A lone tryptophan, the last residue of its chain, lay at the site where an antibody Fv was set against a bacterial CGGC domain-containing protein. Helices and loops bearing several lysines made up much of the surrounding surface. All structures and effects described here were computed, and real binding may differ.

Target: MARIVIIACKKVRDVTCISCMKCFKGIRERAGEFSRYQNEPLELVALGDCGDCPGLVMPKLALIKDLAKVLDSDFDVVHLGTCVVKATKTAQCPIDLEATARRIKEILGKEVVIGTHPW

Starting antibody: VH: QVQLVQSGAEVKKPGASVKVSCKGSGYIFKALEIHWVRQAPGQRLEWIGEIQPGFGNIRYNQKFKGRVTLTVDISASTAYMELSSLRSEDTAVYYCARADFELENLDIWGQGTLVTVSS VL: DVVMTQSPLSLPVTPGEPASISCRSSQSLDDKYDPNNLNWYLQKPGQSPQLLIYGVSKRDSGVPDRFSGSGSGTDFTLKISRVEAEDVGVYYCMQVLELPYTFGQGTKVEIK

Here is the predicted structure of the unmutated complex.
């Protein structure tokens, strides 16, 4: 059982991917970075976004972790969405993906995958 | 059917400006990017810039910075490219094309607008 | 800017035979997190470009399966398994990794 949280780009989530439908398709098809879960059940514990520009990923994840404990809904892996990756390249998103991934692991004790769906 | 329809051919003198329009139909205009690409006679395609109508992201090819302005009118589902300080080497067919923000696939192109700059 | 170089620039073909077009970039287009780095377009005579392949190898909707794309790093290939008369025109590769996005010179495919 893989238990995951996804953090999407707020702008993309509200405008193009509307409610993260690309991520749901990726999970269903085990496509892109979800192919690592090809042969196991997958639980999506939370699907959130970066909050707002310039991004509030760390505070958001800290709250998600706290609530997950209260709800007995722990998770192991955080995915930073493909939409976040693209936003850092062409939409002036200030998130440093590698540094953020290191901080998530160091401060929150969660493994991080950079990427989600491939489309 | 999804289509992009551009304004008609223009003949301009050096030093003038031109504004080309690109009207989208058959899809949700604000959800996808509009790119501008030109092709001088017998030359390769040249990327001018992009605009995402929904969240206002605009990127220019540095070659054209200061001379090109990209805008949109979302209520009219129309994108505009204005190129100023025209020179004879700006003679080209100007295309608009839409793209998904994450894919940059430029899947639907307008019919093209010939701009002729005669000295 | 990333320079895209196509080979050959002119490709006369016989209908029913395969064709192959090479595209090379001045720097690697591999990206650890984004696979959508290279597209292929066909511009038929007197027409706008039309998308064939995006993300190196993914066919756009309605594109026949005789078209395939492959490659990584600096070297990319478009293959047409059996050329048809409707396939004539100029083929362009386009890198979409680094701004400004750039195109190859084009490969003119024509019937012998």
């Amino acid at each position: 059982m893989a238990r995951i949280v996804i953090i999407a780009c707020k702008k993309v989530r509200d405008v193009t991917c509307i409610s993260c439908m690309k991520c749901f398709k990726g999970i269903r098809e085990r496509a892109g970075e979800f192919s690592r879960y090809q042969n196991e059940p997958l639980e999506l514990v939370a699907l959130g976004d970066c909050g707002d520009c310039p991004g509030l990923v760390m505070p958001k994840l800290a709250l998600i972790k706290d609530l997950a404990k209260v709800l007995d809904s722990d998770f192991d892996v955080v995915h930073l969405g493909t939409c976040v990756v693209k936003a850092t390249k062409t939409a002036q998103c200030p998130i440093d993906l590698e540094a953020t991934a290191r901080r998530i692991k160091e401060i929150l004790g969660k493994e991080v995958v950079i990427g989600t769906h491939p489309w | 059917q999804v289509q992009l329809v551009q304004s008609g051919a223009e003949v301009k003198k050096p030093g003038a400006s031109v504004k080309v329009s690109c009207k989208g139909s058959g899809y949700i205009f604000k959800a996808l990017e509009i790119h501008w690409v030109r092709q001088a006679p017998g030359q390769r395609l040249e990327w001018i810039g992009e605009i995402q109508p929904g969240f206002g992201n605009i990127r220019y090819n540095q070659k054209f910075k200061g001379r090109v302005t990209l805008t949109v009118d979302i209520s009219a589902s129309t994108a505009y490219m204005e190129l100023s300080s025209l020179r004879s080497e700006d003679t080209a067919v100007y295309y608009c094309a839409r793209a998904d923000f994450e894919l940059e696939n430029l899947d639907i192109w307008g019919q093209g607008t010939l701009v002729t700059v005669s000295s | 800017d990333v320079v895209m170089t196509q080979s050959p620039l002119s490709l006369p073909v016989t209908p029913g035979e395969p064709a192959s077009i090479s595209c090379r970039s001045s720097q690697s287009l591999d990206d650890k997190y984004d696979p959508n780095n290279l597209n292929w377009y066909l511009q038929k005579p007197g027409q706008s470009p039309q998308l064939l392949i995006y993300g190196v190898s993914k066919r756009d909707s309605g594109v026949p399966d005789r078209f395939s794309g492959s490659g990584s790093g600096t070297d990319f290939t478009l293959k047409i398994s059996r050329v048809e008369a409707e396939d004539v025109g100029v083929y362009y590769c386009m890198q979409v990794l680094e701004l400004p996005y750039t195109f190859g010179q084009g490969t003119k495919v024509e019937i012998k």

Numbering runs sequentially along each chain, without an antibody scheme. Antibody residues are marked heavy or light, and unmarked residues belong to the target. Each step began from the incumbent, the best design up to that point.

## Step 1: Heavy 31 and light 33

Leucine went in place of heavy Ala31, which grazed Val15 and Thr16, and valine in place of light Tyr33, which lay against Val85, Glu98 and Ile114 and hydrogen-bonded to Glu98. The mutant was expected to bind less avidly than the starting antibody. The leucine reached Ile18, but the valine lost Glu98, possibly the greater cost.

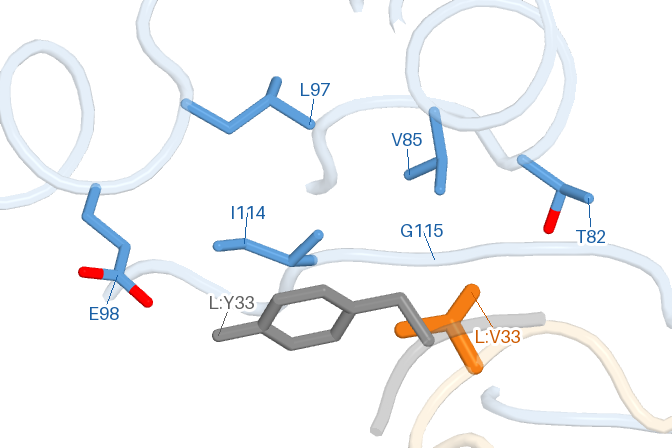
Valine (orange) in place of light Tyr33 (gray), with target Val85, Glu98 and Ile114 (blue). Here and below, any dashes link polar atoms that lie close in one sampled model; some don't hold up in repeat predictions, and the text doesn't count them.

## Step 2: Heavy 103, light 32 and 96

This step put phenylalanine in place of heavy Leu103, arginine in place of light Lys32 and glutamine in place of light Val96. The old residues respectively rested on Trp119, paired with Glu98 and brushed Lys86. Predicted affinity fell sharply. No reliable pose emerged, so the loss could not be traced to any one replacement.

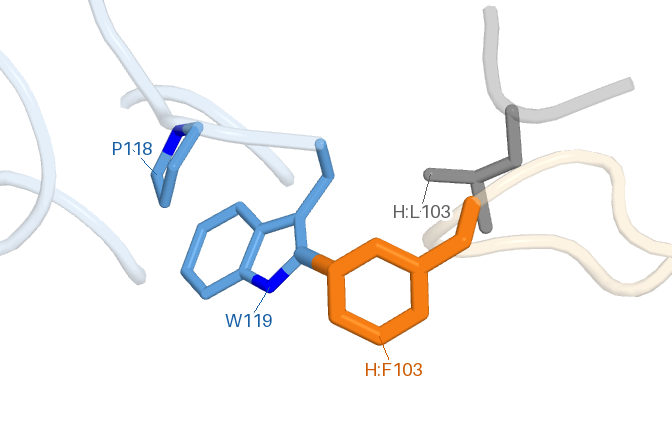
Phenylalanine in place of heavy Leu103, beside target Pro118 and Trp119.

## Step 3: Aromatic hydroxyls

Tyrosine went in place of heavy Phe101, which contacted Val12, Lys86, Ala87 and Ala91. Phenylalanine went in place of both light Tyr33, the partner of Glu98, and light Tyr101, which skimmed Lys86 and Thr90. As modelled, the variant engaged the target less strongly than the incumbent did.

Heavy Tyr101 hydrogen-bonded to the Ala87 backbone but stopped packing against either alanine. Light Phe33 added Leu97 but lost the hydrogen bond to Glu98, and light Phe101 held no contact. The new interactions apparently did not repay those surrendered.

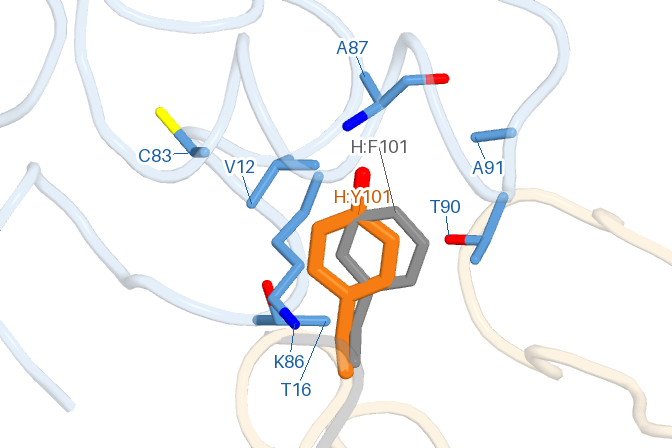
Tyrosine in place of heavy Phe101, among target Val12, Lys86, Ala87 and Ala91.

## Step 4: Heavy 101, 102 and 104

In the third heavy loop, leucine went in place of both Phe101 and Glu102, and glutamine in place of Glu104. Heavy Phe101 and Glu104 both leaned on Lys86. Heavy Glu102 formed a salt bridge with Lys22 and hydrogen bonds to His117 and the Cys83 backbone. The computed effect on binding was a reduction.

Heavy Leu102 settled against Lys22, Cys83, Lys86 and Trp119, and heavy Gln104 against Thr90, but heavy Leu101 made only glancing contact. Losing that ring may have hurt, although the replacements were not separated.

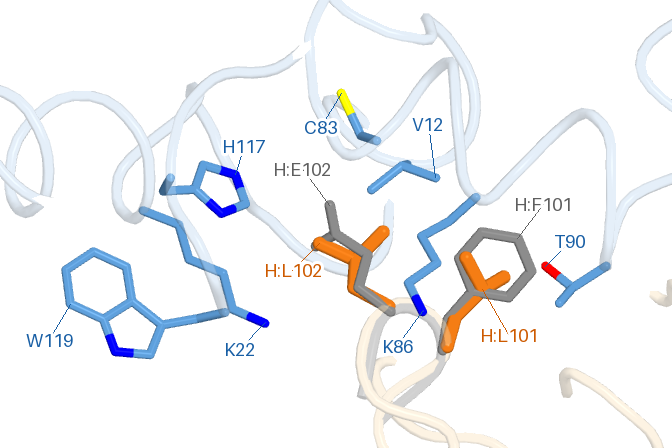
Leucines in place of heavy Glu102 and Phe101, with target Val12, Lys22, Lys86 and Trp119.

## Step 5: Charge at heavy 102

Arginine alone was tried in place of heavy Glu102, the partner of Lys22 and His117. The complex was predicted to bind far less tightly than the incumbent's. It had no dependable pose, but a long cation would plausibly be repelled between Lys22 and Lys86.

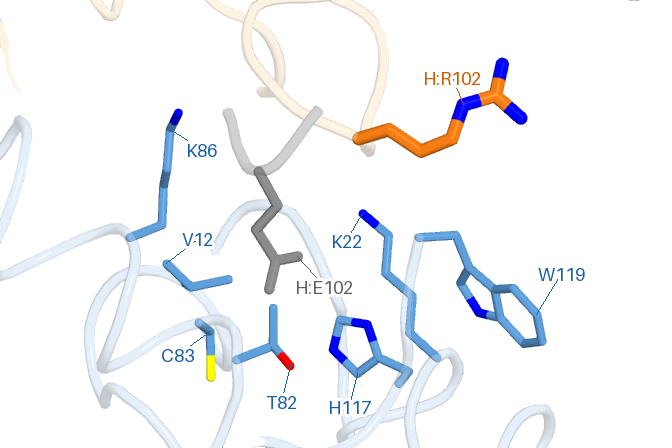
Arginine in place of heavy Glu102, laid onto the earlier pose near target Lys22, Lys86 and His117.

## Step 6: Heavy 104 and light 97

Glutamine went in place of heavy Glu104, which touched Lys86, and lysine in place of light Leu97, which just reached Lys89. The mutant was expected to bind about as well as the incumbent, which stayed. Neither new side chain held a contact, suggesting that these positions contributed little here.

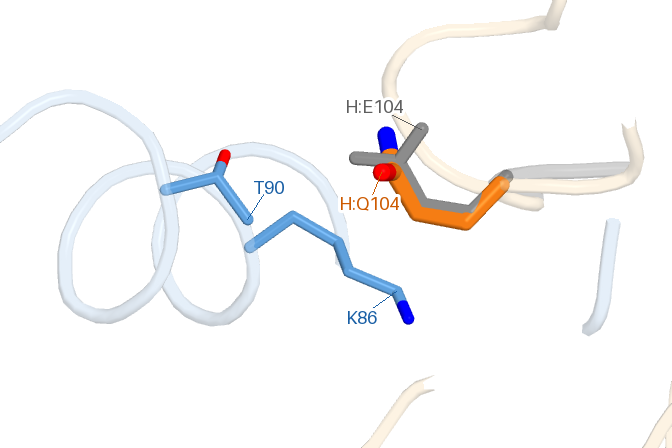
Glutamine in place of heavy Glu104, near target Lys86 and Thr90.

## Step 7: A ring at heavy 102

Phenylalanine went in place of heavy Glu102, with its polar links to Lys22, Cys83 and His117. The variant gained predicted affinity and became the incumbent.

The ring lay among Val12, Thr16, Cys17, Lys22, Thr82, Cys83, Lys86, His117 and Trp119. Despite its lysines, this pocket offered much nonpolar surface, including their own hydrocarbon stems. Filling it probably outweighed the salt bridge, since a carboxylate must shed water to enter such a place.

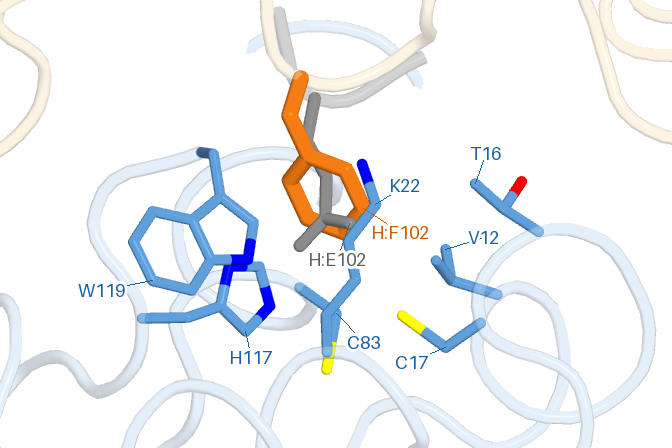
Phenylalanine in place of heavy Glu102, among target Val12, Cys17, Lys22, Cys83, His117 and Trp119.

## Step 8: Heavy 101 and light 32

Methionine went in place of heavy Phe101, now resting on Val12 and Lys86, and histidine in place of light Lys32, which paired with Glu98. The modelled variant engaged the target less strongly than the incumbent did. Methionine kept both neighbours, but histidine let go of Glu98, and heavy Glu104 parted from Lys86. The lost charge pairing offered a likely explanation, though the missing ring could also have mattered.

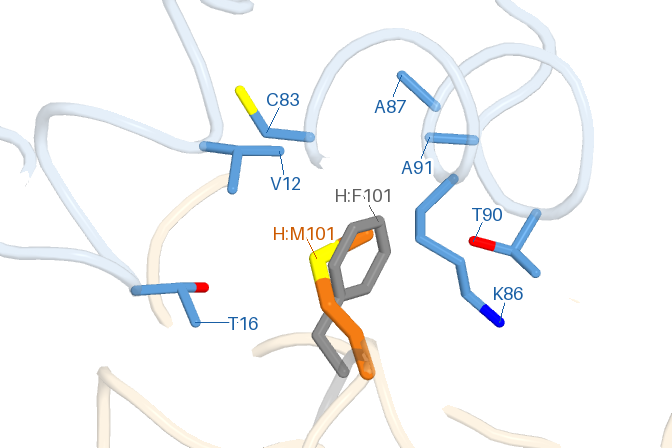
Methionine in place of heavy Phe101, near target Val12 and Lys86.

## Step 9: Heavy 100 and 102, light 58

Glutamate went in place of both heavy Asp100, which paired with Lys22, and heavy Phe102 in the pocket. Arginine went in place of light Lys58, which grazed Pro118. The predicted effect on binding was a reduction. Both glutamates formed salt bridges with Lys22, and the arginine hydrogen-bonded to the Pro118 backbone. In keeping with step 7, these polar links seemed a poor exchange for the ring's packing.

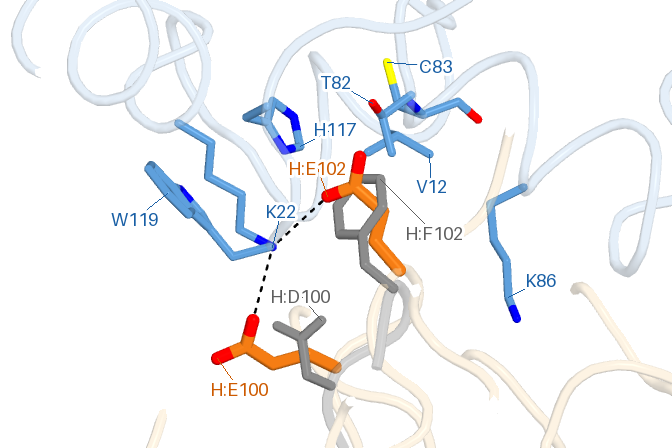
Glutamates in place of heavy Phe102 and Asp100, with target Lys22, Cys83 and His117.

## Step 10: Aromatics at heavy 100 and 102

Tryptophan went in place of heavy Asp100, the partner of Lys22, and tyrosine in place of the pocket's heavy Phe102. The complex was computed to bind far less tightly than the incumbent's, and gave no trustworthy pose. Added bulk, a lost salt bridge or a buried hydroxyl could each have contributed.

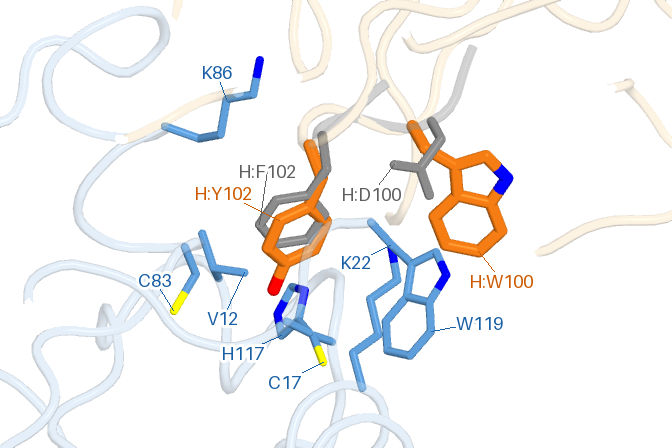
Tyrosine in place of heavy Phe102 and tryptophan in place of heavy Asp100, near target Lys22, Cys83 and Trp119.

## Step 11: Heavy 30 and 31, light 97

This step put threonine in place of heavy Lys30, glutamine in place of heavy Ala31 and tyrosine in place of light Leu97. The heavy pair had brushed the patch of Val15 and Thr16, and the leucine Lys89. The mutant was expected to bind more avidly than the incumbent, and all three replacements were carried forward.

The new side chains also touched only lightly. Elsewhere heavy Arg59 reached Gln92, while light Asp34 lost its salt bridge with Lys86. These contacts did not explain the gain.

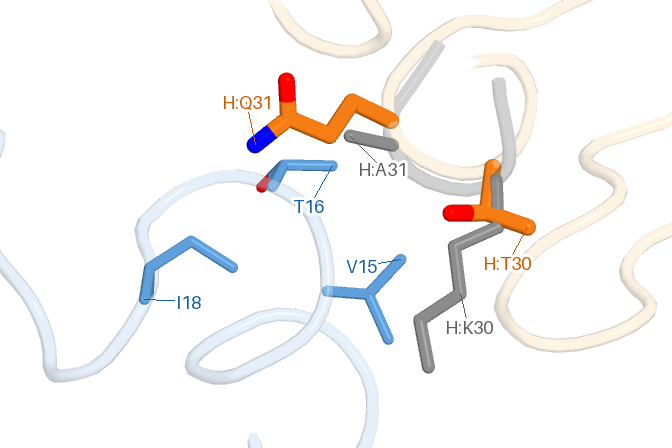
Glutamine in place of heavy Ala31 and threonine in place of heavy Lys30, beside target Val15, Thr16 and Ile18.

## Step 12: Heavy 55

Isoleucine went in place of heavy Phe55, which covered Lys11, Val12 and Val15. The variant lost predicted affinity. Isoleucine retained only Val15, and heavy Asn57 slipped off Ala91, so reduced packing was a plausible cause in this background.

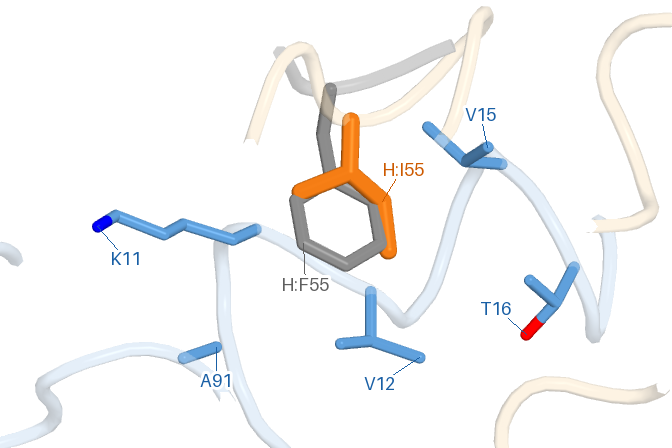
Isoleucine in place of heavy Phe55, near target Lys11, Val12 and Val15.

## Step 13: Heavy 57

Phenylalanine went in place of heavy Asn57, which touched Ala91 and hydrogen-bonded to the Thr90 backbone. In the prediction, the variant engaged the target less strongly than the incumbent did. The ring spread over Thr90, Ala91 and Gln92 but could not supply the hydrogen bond, and heavy Glu104 lost Lys86. This stretch of backbone appeared to prefer a polar partner.

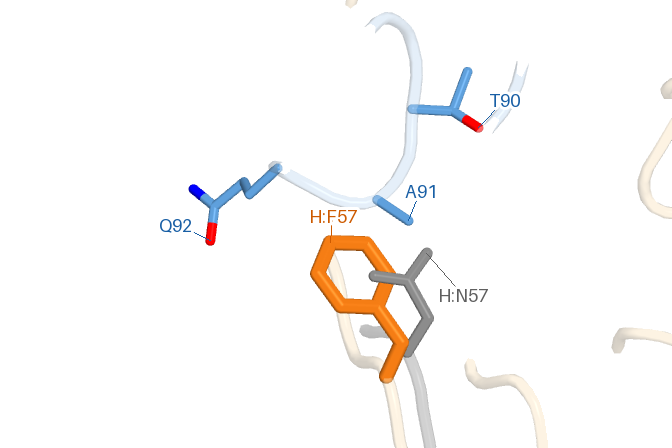
Phenylalanine in place of heavy Asn57, beside target Thr90, Ala91 and Gln92.

## Step 14: Heavy 55 and light 99

Isoleucine in place of heavy Phe55, over Lys11, Val12 and Val15, was now combined with aspartate in place of light Leu99, which rested on Thr90. The complex was predicted to bind more tightly, and this variant became the incumbent.

Isoleucine touched Lys11 and Val15, heavy Phe101 regained Ala87, and the heavy Phe102 backbone hydrogen-bonded to Lys86. Comparison with step 12 pointed to the aspartate, although it made no lasting contact. It may have acted through longer-range attraction to the lysines or by letting the loops resettle.

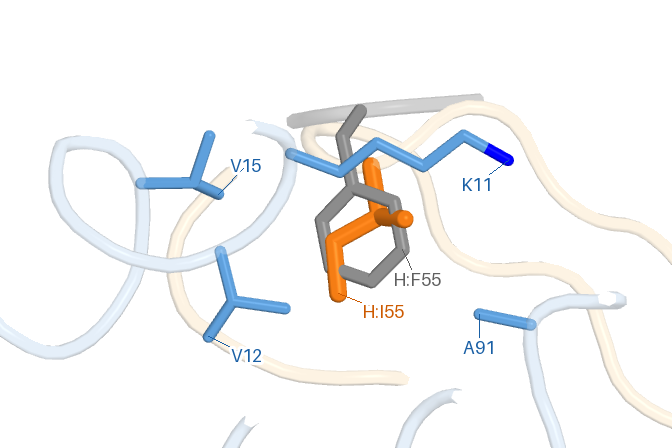
Isoleucine in place of heavy Phe55, with target Lys11, Val12, Val15 and Ala91.

## Step 15: Heavy 32 and 55

Tyrosine went in place of heavy Leu32, which had no stable target contact, and phenylalanine in place of heavy Ile55, which touched Lys11 and Val15. The mutant was expected to bind much as the incumbent did, and was not adopted. The tyrosine found no partner, while the phenylalanine recovered Val12. That contact therefore seemed dispensable here.

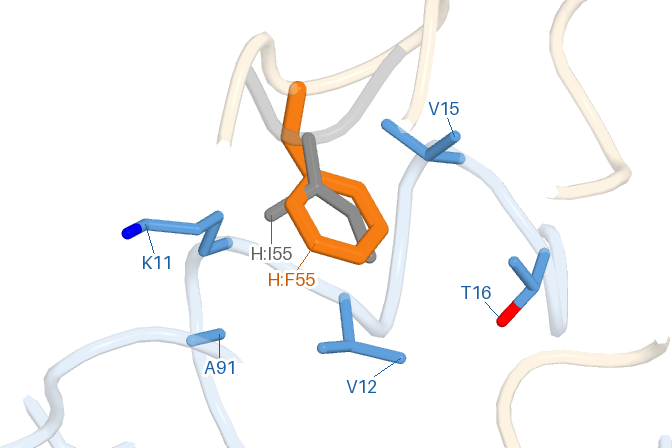
Phenylalanine in place of heavy Ile55, near target Lys11, Val12 and Val15.

## The resulting antibody

The best design came from step 14 and was predicted, with a confidently modelled interface, to bind far better than the start. It carried heavy Thr30, Gln31, Ile55 and Phe102, and light Tyr97 and Asp99.

Final antibody: VH: QVQLVQSGAEVKKPGASVKVSCKGSGYIFTQLEIHWVRQAPGQRLEWIGEIQPGIGNIRYNQKFKGRVTLTVDISASTAYMELSSLRSEDTAVYYCARADFFLENLDIWGQGTLVTVSS VL: DVVMTQSPLSLPVTPGEPASISCRSSQSLDDKYDPNNLNWYLQKPGQSPQLLIYGVSKRDSGVPDRFSGSGSGTDFTLKISRVEAEDVGVYYCMQVYEDPYTFGQGTKVEIK

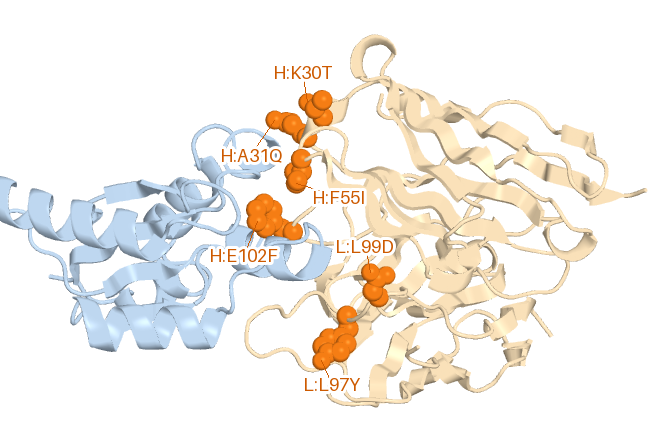
The final complex, with the target pale blue, the antibody pale orange and the side chains that differ from the start as orange spheres.

The predictions most clearly favored phenylalanine at heavy 102, filling the pocket beside Trp119. They favored keeping its heavy-chain neighbours too: aspartate at 100 for Lys22, phenylalanine at 101 for Val12 and Lys86, and leucine at 103 for Trp119, though these were changed only in combinations. Heavy 57 did better with a hydrogen-bonding asparagine than with a ring, while heavy 55 accepted phenylalanine or, alongside light Asp99, isoleucine.

On the light chain, the favored designs kept Asp31 and Asp34 facing the target's lysines, and Lys32 and Tyr33 facing its Glu98. The predictions weighed strongly against arginine in the pocket. They also disfavored combinations that enlarged heavy 100 and 102 together, removed the ring at heavy 101 or gave up a polar link to Glu98.